# Side-chain changes in a minibinder against a bacterial four helix bundle protein

Target, a bacterial four helix bundle protein or possibly one domain of it: MKYQRFEDLPVWKASANLAQAMFEFTECDLFRRHLGFRDQMERAVLSISNNIAEGFERGSNNELLAYLYIARGSAGEVRSMLRILEFWQKFSGYKPQIAELRKNTELISRQLHGWIEQVKRSGFRGQRHLNVVKPPKPLRHPAEQQKSSPER

Starting design, a 92-residue minibinder: MSSSSSGGSSLTEEEIEEAVKHFAELHKAYKEFVAEGDKEGASEVGDQFLSEMAEVAKKAGISEEEVAQMFKIFRLAPLEEFVKRLRELLRR

Backbone model:
């Protein structure tokens, strides 16, 4: 299925919903003495959706893959921080909410994994046949005729 | 000669410096395209970086995730920081 905008991607929607639920969770008073942890978790969760969106906007499979790997790494970071909270007696009153956030993070990780694998298969037909020749970058306006400019 | 060329799981210091020199030139080209507002040129250099870095990564045992993180540094960091981080990655 082809999507017109990143907002239409199921994995983007899931990551945006995760971010909103995370910000609602991090409003709890227990984070008042752990603002650095809160900040890292909030940045990591936004990084998931932001890298999905940025990768979607790219025109090459190589670039898309790079952004998807970054998004998946950020999902792993979010999962790690949620596991710390799950084992932390201070947060025991929030266990159901933390578990829901973790479950959704894991789902996003699986969706990103599946997308990465799909892109890796489909990427074999185009870009891999180019000779990777690194010509000097030509000046934009040597308007002269017939330059033997570096080719592929 | 250290042409034990097996370089199987790691790069020699000579190979590392050759790669660093090469990718530094790509970084310069990338920044020039960005400064000119040439999004297509920047994307082409970015794709070239990823393709060539993937080949180096296979030789050096560097994961695809590590290449993606280096691409982030390639796009965002100034040349000096990029070169430092690339050297660190290739020496692993």
């Amino acid at each position: 299925m082809k999507y017109q905008r990143f907002e239409d991607l199921p994995v983007w929607k899931a990551s945006a919903n995760l971010a909103q639920a995370m910000f609602e969770f991090t409003e709890c008073d227990l984070f008042r003495r752990h603002l650095g942890f809160r900040d890292q978790m909030e940045r990591a969760v936004l990084s998931i959706s932001n890298n999905i969106a940025e990768g979607f906007e790219r025109g090459s499979n190589n670039e898309l893959l790079a952004y998807l790997y970054i998004a998946r790494g950020s999902a792993g970071e979010v999962r790690s921080m949620l596991r710390i909270l799950e084992f932390w007696q201070k947060f025991s009153g929030y266990k159901p909410q933390i578990a829901e956030l973790r479950k959704n993070t894991e789902l996003i990780s699986r969706q990103l994994h599946g997308w990465i694998e799909q892109v890796k298969r489909s990427g074999f037909r185009g870009q891999r046949h180019l000779n990777v020749v690194k010509p000097p970058k030509p000046l934009r306006h040597p308007a002269e005729q017939q330059k033997s400019s570096p080719e592929r | 000669m250290s042409s034990s060329s097996s370089g199987g799981s790691s790069l020699t210091e000579e190979e590392i410096e050759e790669a660093v020199k090469h990718f530094a030139e790509l970084h310069k080209a990338y920044k020039e395209f960005v400064a000119e507002g040439d999004k297509e040129g920047a994307s082409e250099v970015g794709d070239q970086f990823l393709s060539e870095m993937a080949e180096v990564a296979k030789k050096a045992g560097i994961s695809e995730e590590e290449v993606a993180q280096m691409f982030k540094i390639f796009r965002l960091a100034p040349l000096e920081e990029f070169v430092k981080r690339l050297r660190e990655l290739l020496r692993r």

In the starting model, the site centred on a helical stretch of the target from Asn62 to Arg72, with outlying contacts at Ser60, Lys120 and Arg140. Binder helix 2 lay against target Asn62, Glu63 and Ala66, while binder helix 3 covered target Ala66, Tyr67, Tyr69 and Ile70. All structures and binding effects here were computed, not measured, and may be mistaken.

Every mutation was made in the binder. Each variant was built from, and compared with, the best design so far, called the incumbent.

## The central face of helices 2 and 3

Leu50Ile was predicted to be severely damaging. Leu50, in helix 2, had rested against target Asn62, Glu63 and Ala66, and the variant could not be placed reliably on the target. Isoleucine is the same size but branches nearer the backbone, which suggested that shape mattered here as well as hydrophobicity.

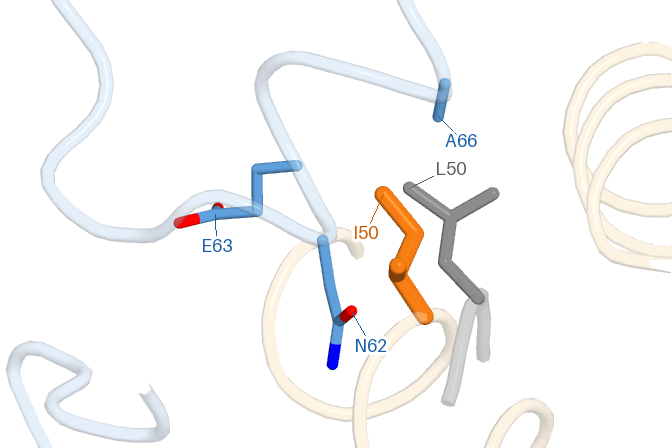
Leu50Ile beside target Asn62, Glu63 and Ala66, with the old side chain in gray, the new one in orange and target residues in blue. These views use one predicted model apiece and draw its polar contacts as dashes; only those that persist from model to model count as bonds in the text.

With Ala68Val, predicted binding was greatly reduced. The methyl group of Ala68, in helix 3, had met target Ala66, whereas valine gave no dependable complex. Facing alanines let helices approach closely, and two extra methyl groups may not have fitted.

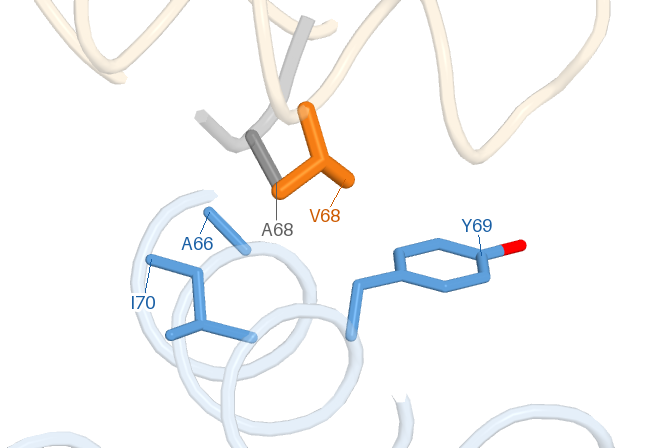
Ala68Val with target Ala66, Tyr69 and Ile70.

The predicted effect of Ala68Lys together with Arg75Lys was strongly negative. Ala68 had touched target Ala66, and Arg75, further along helix 3, had lain against target Tyr67 and hydrogen-bonded to it. The variant's placement was uncertain. A long, charged lysine at position 68 was a plausible cause, but the two mutations were not separated.

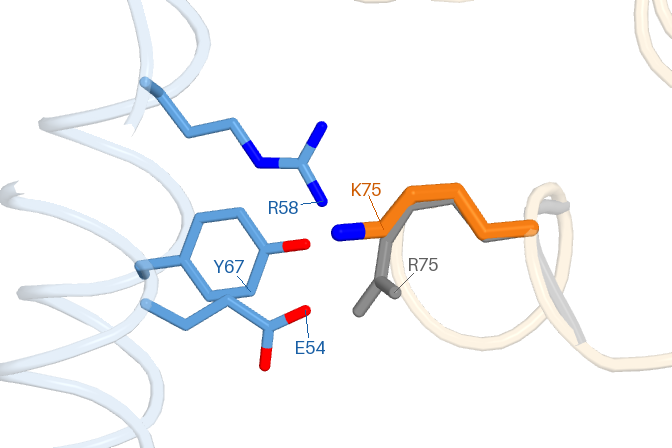
Arg75Lys near target Glu54, Arg58 and Tyr67, with the variant superimposed on the earlier design's pose.

Leu50Phe combined with Glu65Ile was predicted to weaken binding sharply. The pair replaced both the leucine lying on target Asn62, Glu63 and Ala66 and a helix 3 glutamate that touched target Tyr69 and formed a salt bridge with target Arg72. No credible arrangement emerged. Crowding by the ring, loss of the charge pair, or both could have contributed.

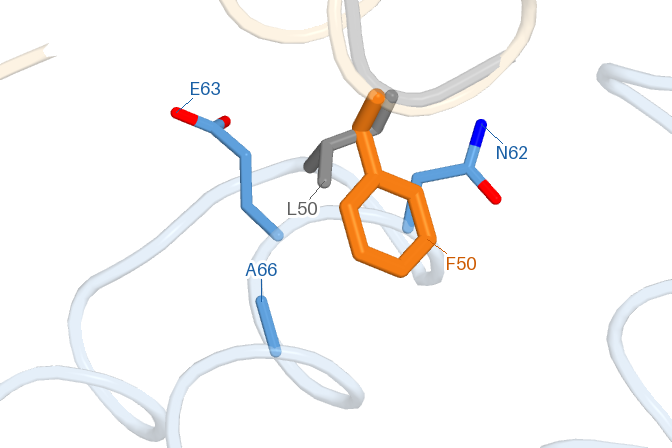
Leu50Phe among target Asn62, Glu63 and Ala66, with the variant superimposed on the earlier design's pose.

Ser51Phe greatly reduced predicted binding. Ser51, in helix 2, had hydrogen-bonded to target Asn62, but the variant had no well-defined position on the target. A bulky, rigid ring may have been hard to accommodate beside that polar residue.

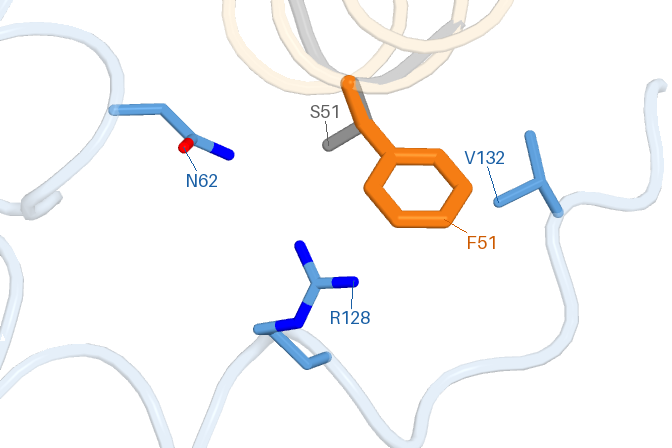
Ser51Phe near target Asn62, Arg128 and Val132, with the variant superimposed on the earlier design's pose.

Glu64Lys was predicted to be highly damaging. Glu64, in helix 3, had leaned on target Tyr69, hydrogen-bonded to it and paired with target Lys120. The variant yielded no trustworthy complex, probably because the charge reversal replaced attraction to Lys120 with repulsion. The starting design remained the incumbent.

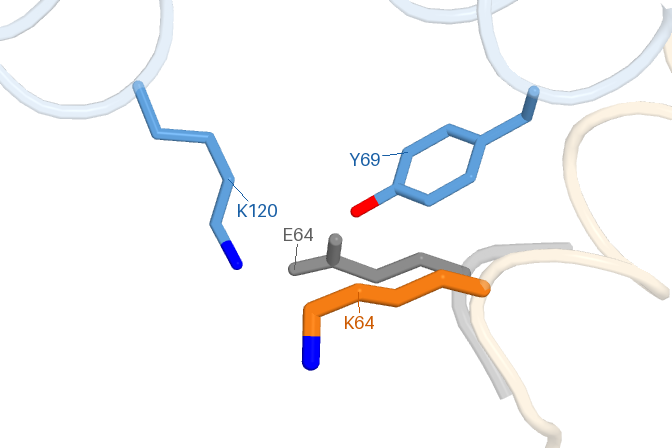
Glu64Lys facing target Tyr69 and Lys120, with the variant superimposed on the earlier design's pose.

## Polar positions around the centre

Glu52Lys was predicted to be tolerated, with little gain or loss. Neither side chain at this helix 2 position made lasting contact with the target, which probably explained why the charge reversal mattered little, although the binder moved on the site. The mutation was not retained.

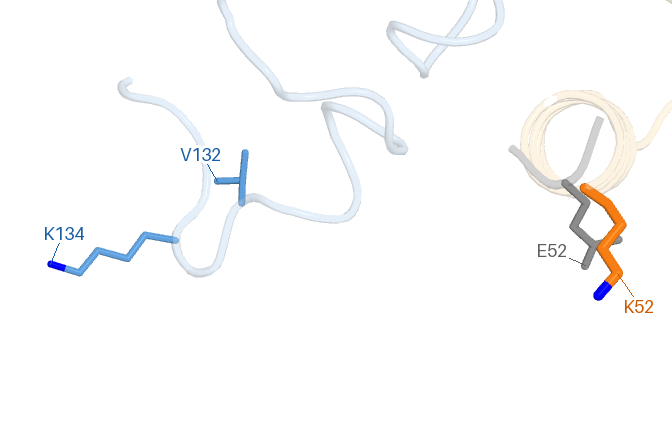
Glu52Lys with target Val132 and Lys134.

Predicted binding was essentially unchanged by Ser51Glu. The hydrogen bond to target Asn62 gave way to a glancing contact, and the binder settled differently. That bond therefore seemed dispensable, so the earlier phenylalanine had more likely suffered from its bulk or nonpolar character. The incumbent kept Ser51.

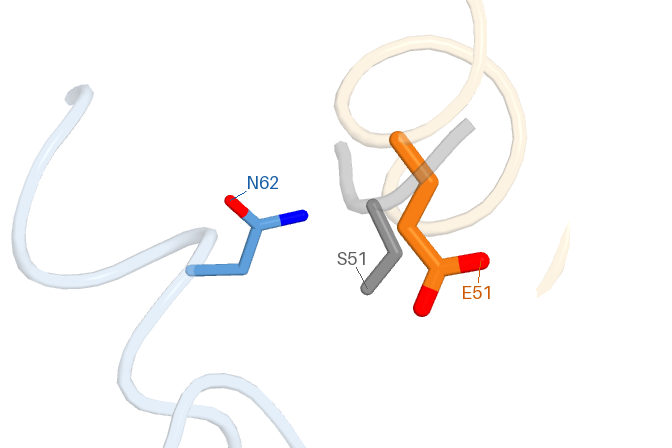
Ser51Glu next to target Asn62.

Glu36Asp with Glu52Ser had a roughly neutral predicted effect and was not carried forward. In a shifted complex, the shorter aspartate in helix 1 lacked the salt bridge that Glu36 had made with target Arg140, and position 52 still had no stable partner. The bridge apparently added little, as is common for exposed charge pairs.

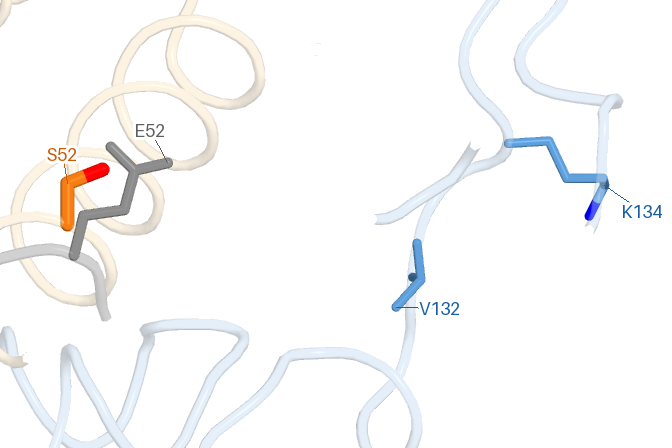
Glu52Ser with target Val132 and Lys134.

## Helix 3 along the target's tyrosines

Glu65Leu left predicted binding about where it was. The binder's new leucine met target Ile70, replacing the glutamate's contact with target Tyr69 and salt bridge to target Arg72. As the binder moved, its Phe71 also lost packing against target Ala66, and its Arg75 against target Tyr67. The new hydrophobic contact may have offset these losses, but the incumbent stayed.

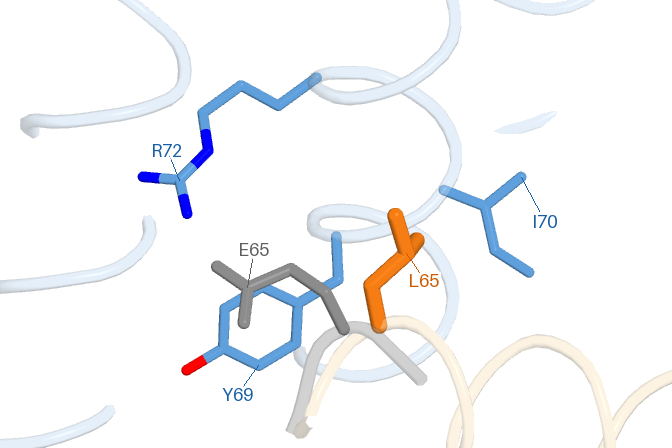
Glu65Leu among target Tyr69, Ile70 and Arg72.

For Ala68Arg, the predicted effect was large and negative. The snug contact with target Ala66 was gone, and no reliable complex took its place. All three variants that enlarged position 68, whether with nonpolar or charged groups, had fared badly, pointing to a lack of room.

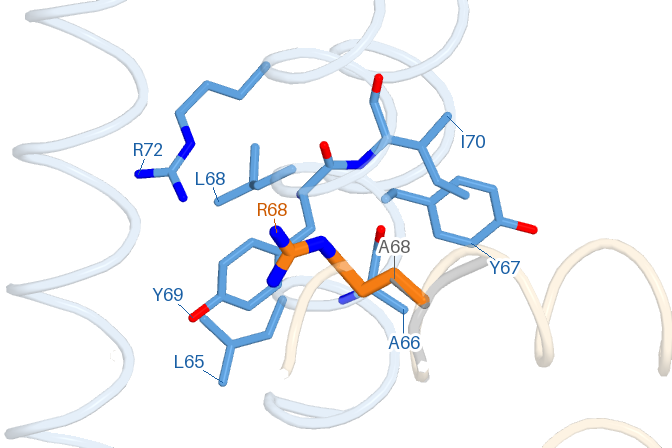
Ala68Arg against target Leu65 through Ile70 and Arg72, with the variant superimposed on the earlier design's pose.

Phe71Ile was predicted to weaken binding substantially. The ring of Phe71 had covered target Ala66, and the isoleucine variant could not be positioned with confidence. A shorter, branched side chain probably could not supply the same broad, flat surface.

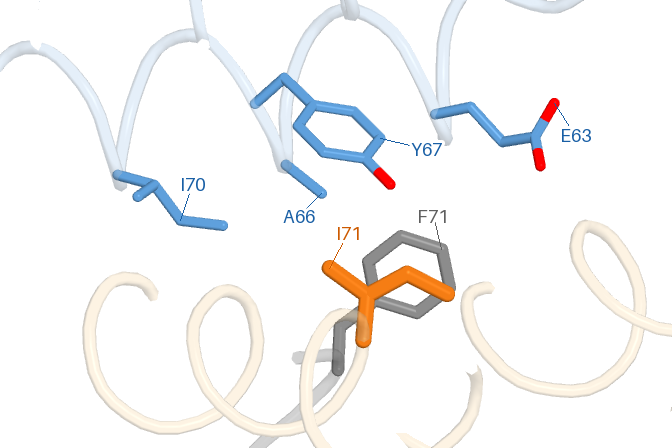
Phe71Ile with target Glu63, Ala66, Tyr67 and Ile70.

Arg75Glu was predicted to be advantageous and became the incumbent. Arginine had both rested on and hydrogen-bonded to target Tyr67. With the binder repositioned, glutamate still hydrogen-bonded to that tyrosine and gained a salt bridge to Arg58 in a target loop. The new charge pair plausibly outweighed the lost packing and the nearby like charge of target Glu63.

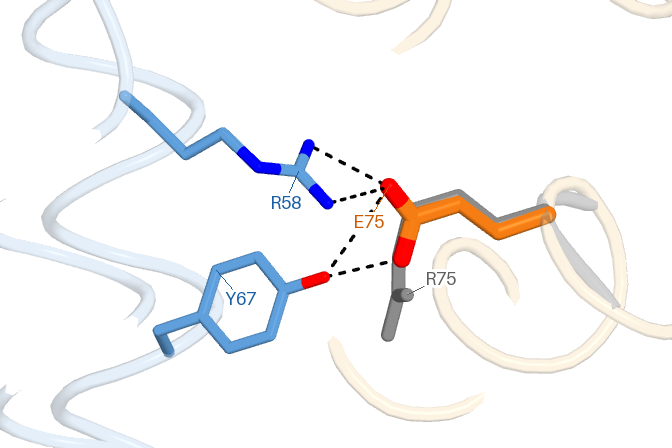
Arg75Glu with target Arg58 and Tyr67, with the old binder superimposed on the new pose.

## Helix 1 and the flanks of the site

Adding Glu25Gln and Glu44Tyr greatly reduced predicted binding, and both were discarded. In the incumbent, Glu25 in helix 1 had lain against target His141, and Glu44 in helix 2 had only grazed target Pro136. The variant had no reliable placement. These modest contacts did not explain so large a loss, and neither mutation was tested alone.

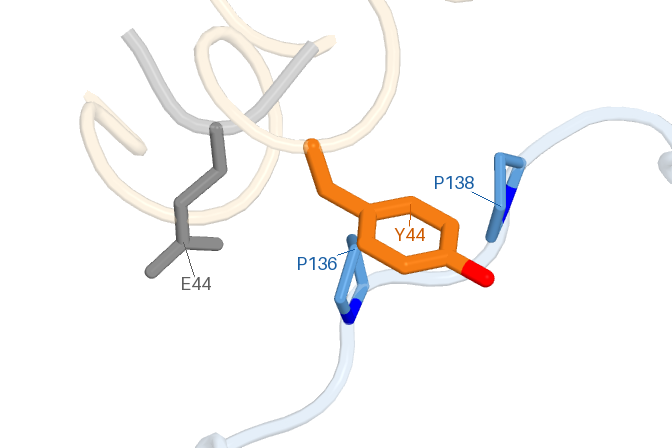
Glu44Tyr near target Pro136 and Pro138.

Predicted binding was improved by Phe33Tyr, which joined Arg75Glu in the incumbent. Neither ring at this helix 1 position contacted the target consistently. The added hydroxyl was accompanied by a change in the binder's position, but the contacts left the gain unexplained.

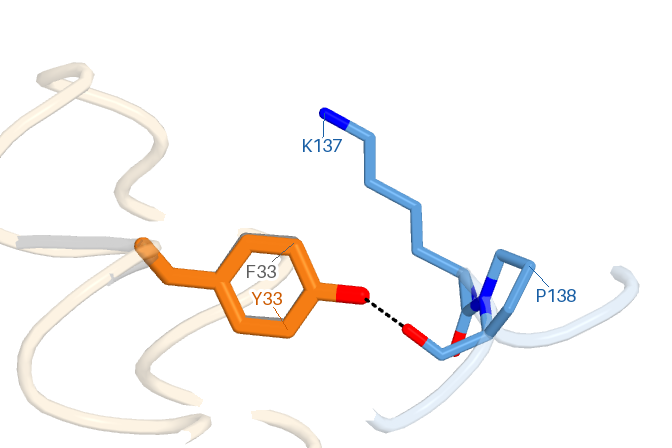
Phe33Tyr near target Lys137 and Pro138, with the old binder superimposed on the new pose.

Ala54Phe together with Glu64Asp was predicted to strengthen binding greatly, and both were retained. Ala54, in helix 2, had made no persistent contact, whereas the phenylalanine reached target Asn62 and Leu65 in a readjusted complex. Asp64 preserved the packing and hydrogen bond with target Tyr69 and the salt bridge to target Lys120. The ring may have buried more surface, and the shorter acid may have drawn the helices closer, but their contributions were not isolated.

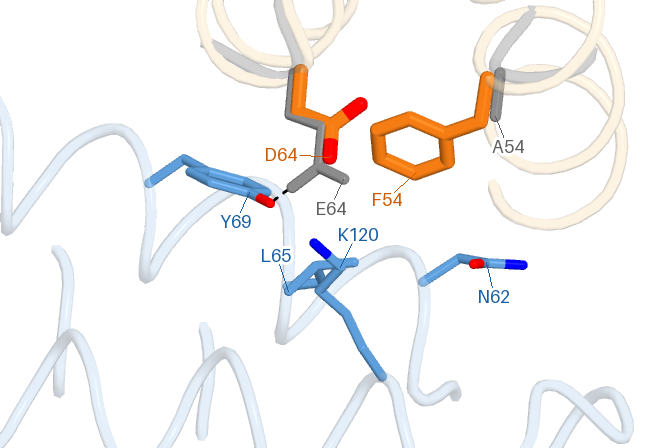
Ala54Phe and Glu64Asp with target Asn62, Leu65, Tyr69 and Lys120, with the old binder superimposed on the new pose.

## The interface as a whole

The best design carried Phe33Tyr, Ala54Phe, Glu64Asp and Arg75Glu. Its predicted binding was far better than that of the starting design, and its interface was modelled with confidence. Binder Tyr33 and Glu36 now both touched target His141, and binder Phe71 lay against target Glu63 and Tyr67.

Final design: MSSSSSGGSSLTEEEIEEAVKHFAELHKAYKEYVAEGDKEGASEVGDQFLSEMFEVAKKAGISDEEVAQMFKIFELAPLEEFVKRLRELLRR

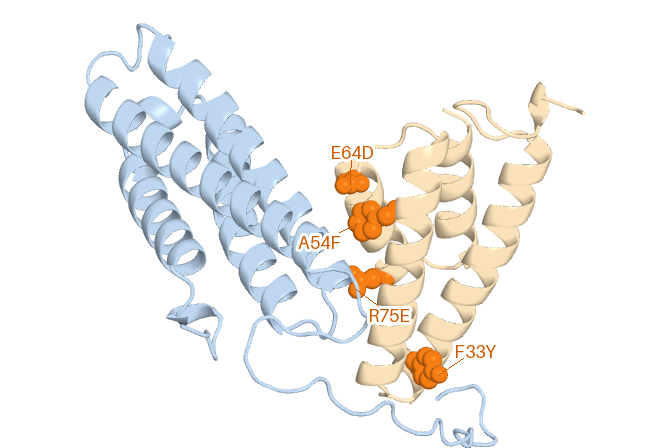
The whole final complex, with the target in pale blue, the binder in pale orange and side chains that differ from the start as orange spheres.

The predictions favored a closely fitted nonpolar centre over the target helix around Ala66, with leucine at binder position 50, alanine at 68 and phenylalanine at 71. Around it, they favored acids at binder positions 64 and 75, each hydrogen-bonding to a target tyrosine (Tyr69 and Tyr67) and pairing with a basic target residue (Lys120 and Arg58). Phenylalanine at 54, reaching target Leu65, was favored in combination with aspartate at 64, as was tyrosine at 33 for less clear reasons. Binder positions 36, 52 and 65 accepted some substitutions, and 51 accepted either serine or glutamate. The changes to avoid, according to the predictions, were enlarging position 68, isoleucine at 50 or 71, a bulky ring at 51 and a positive charge at 64.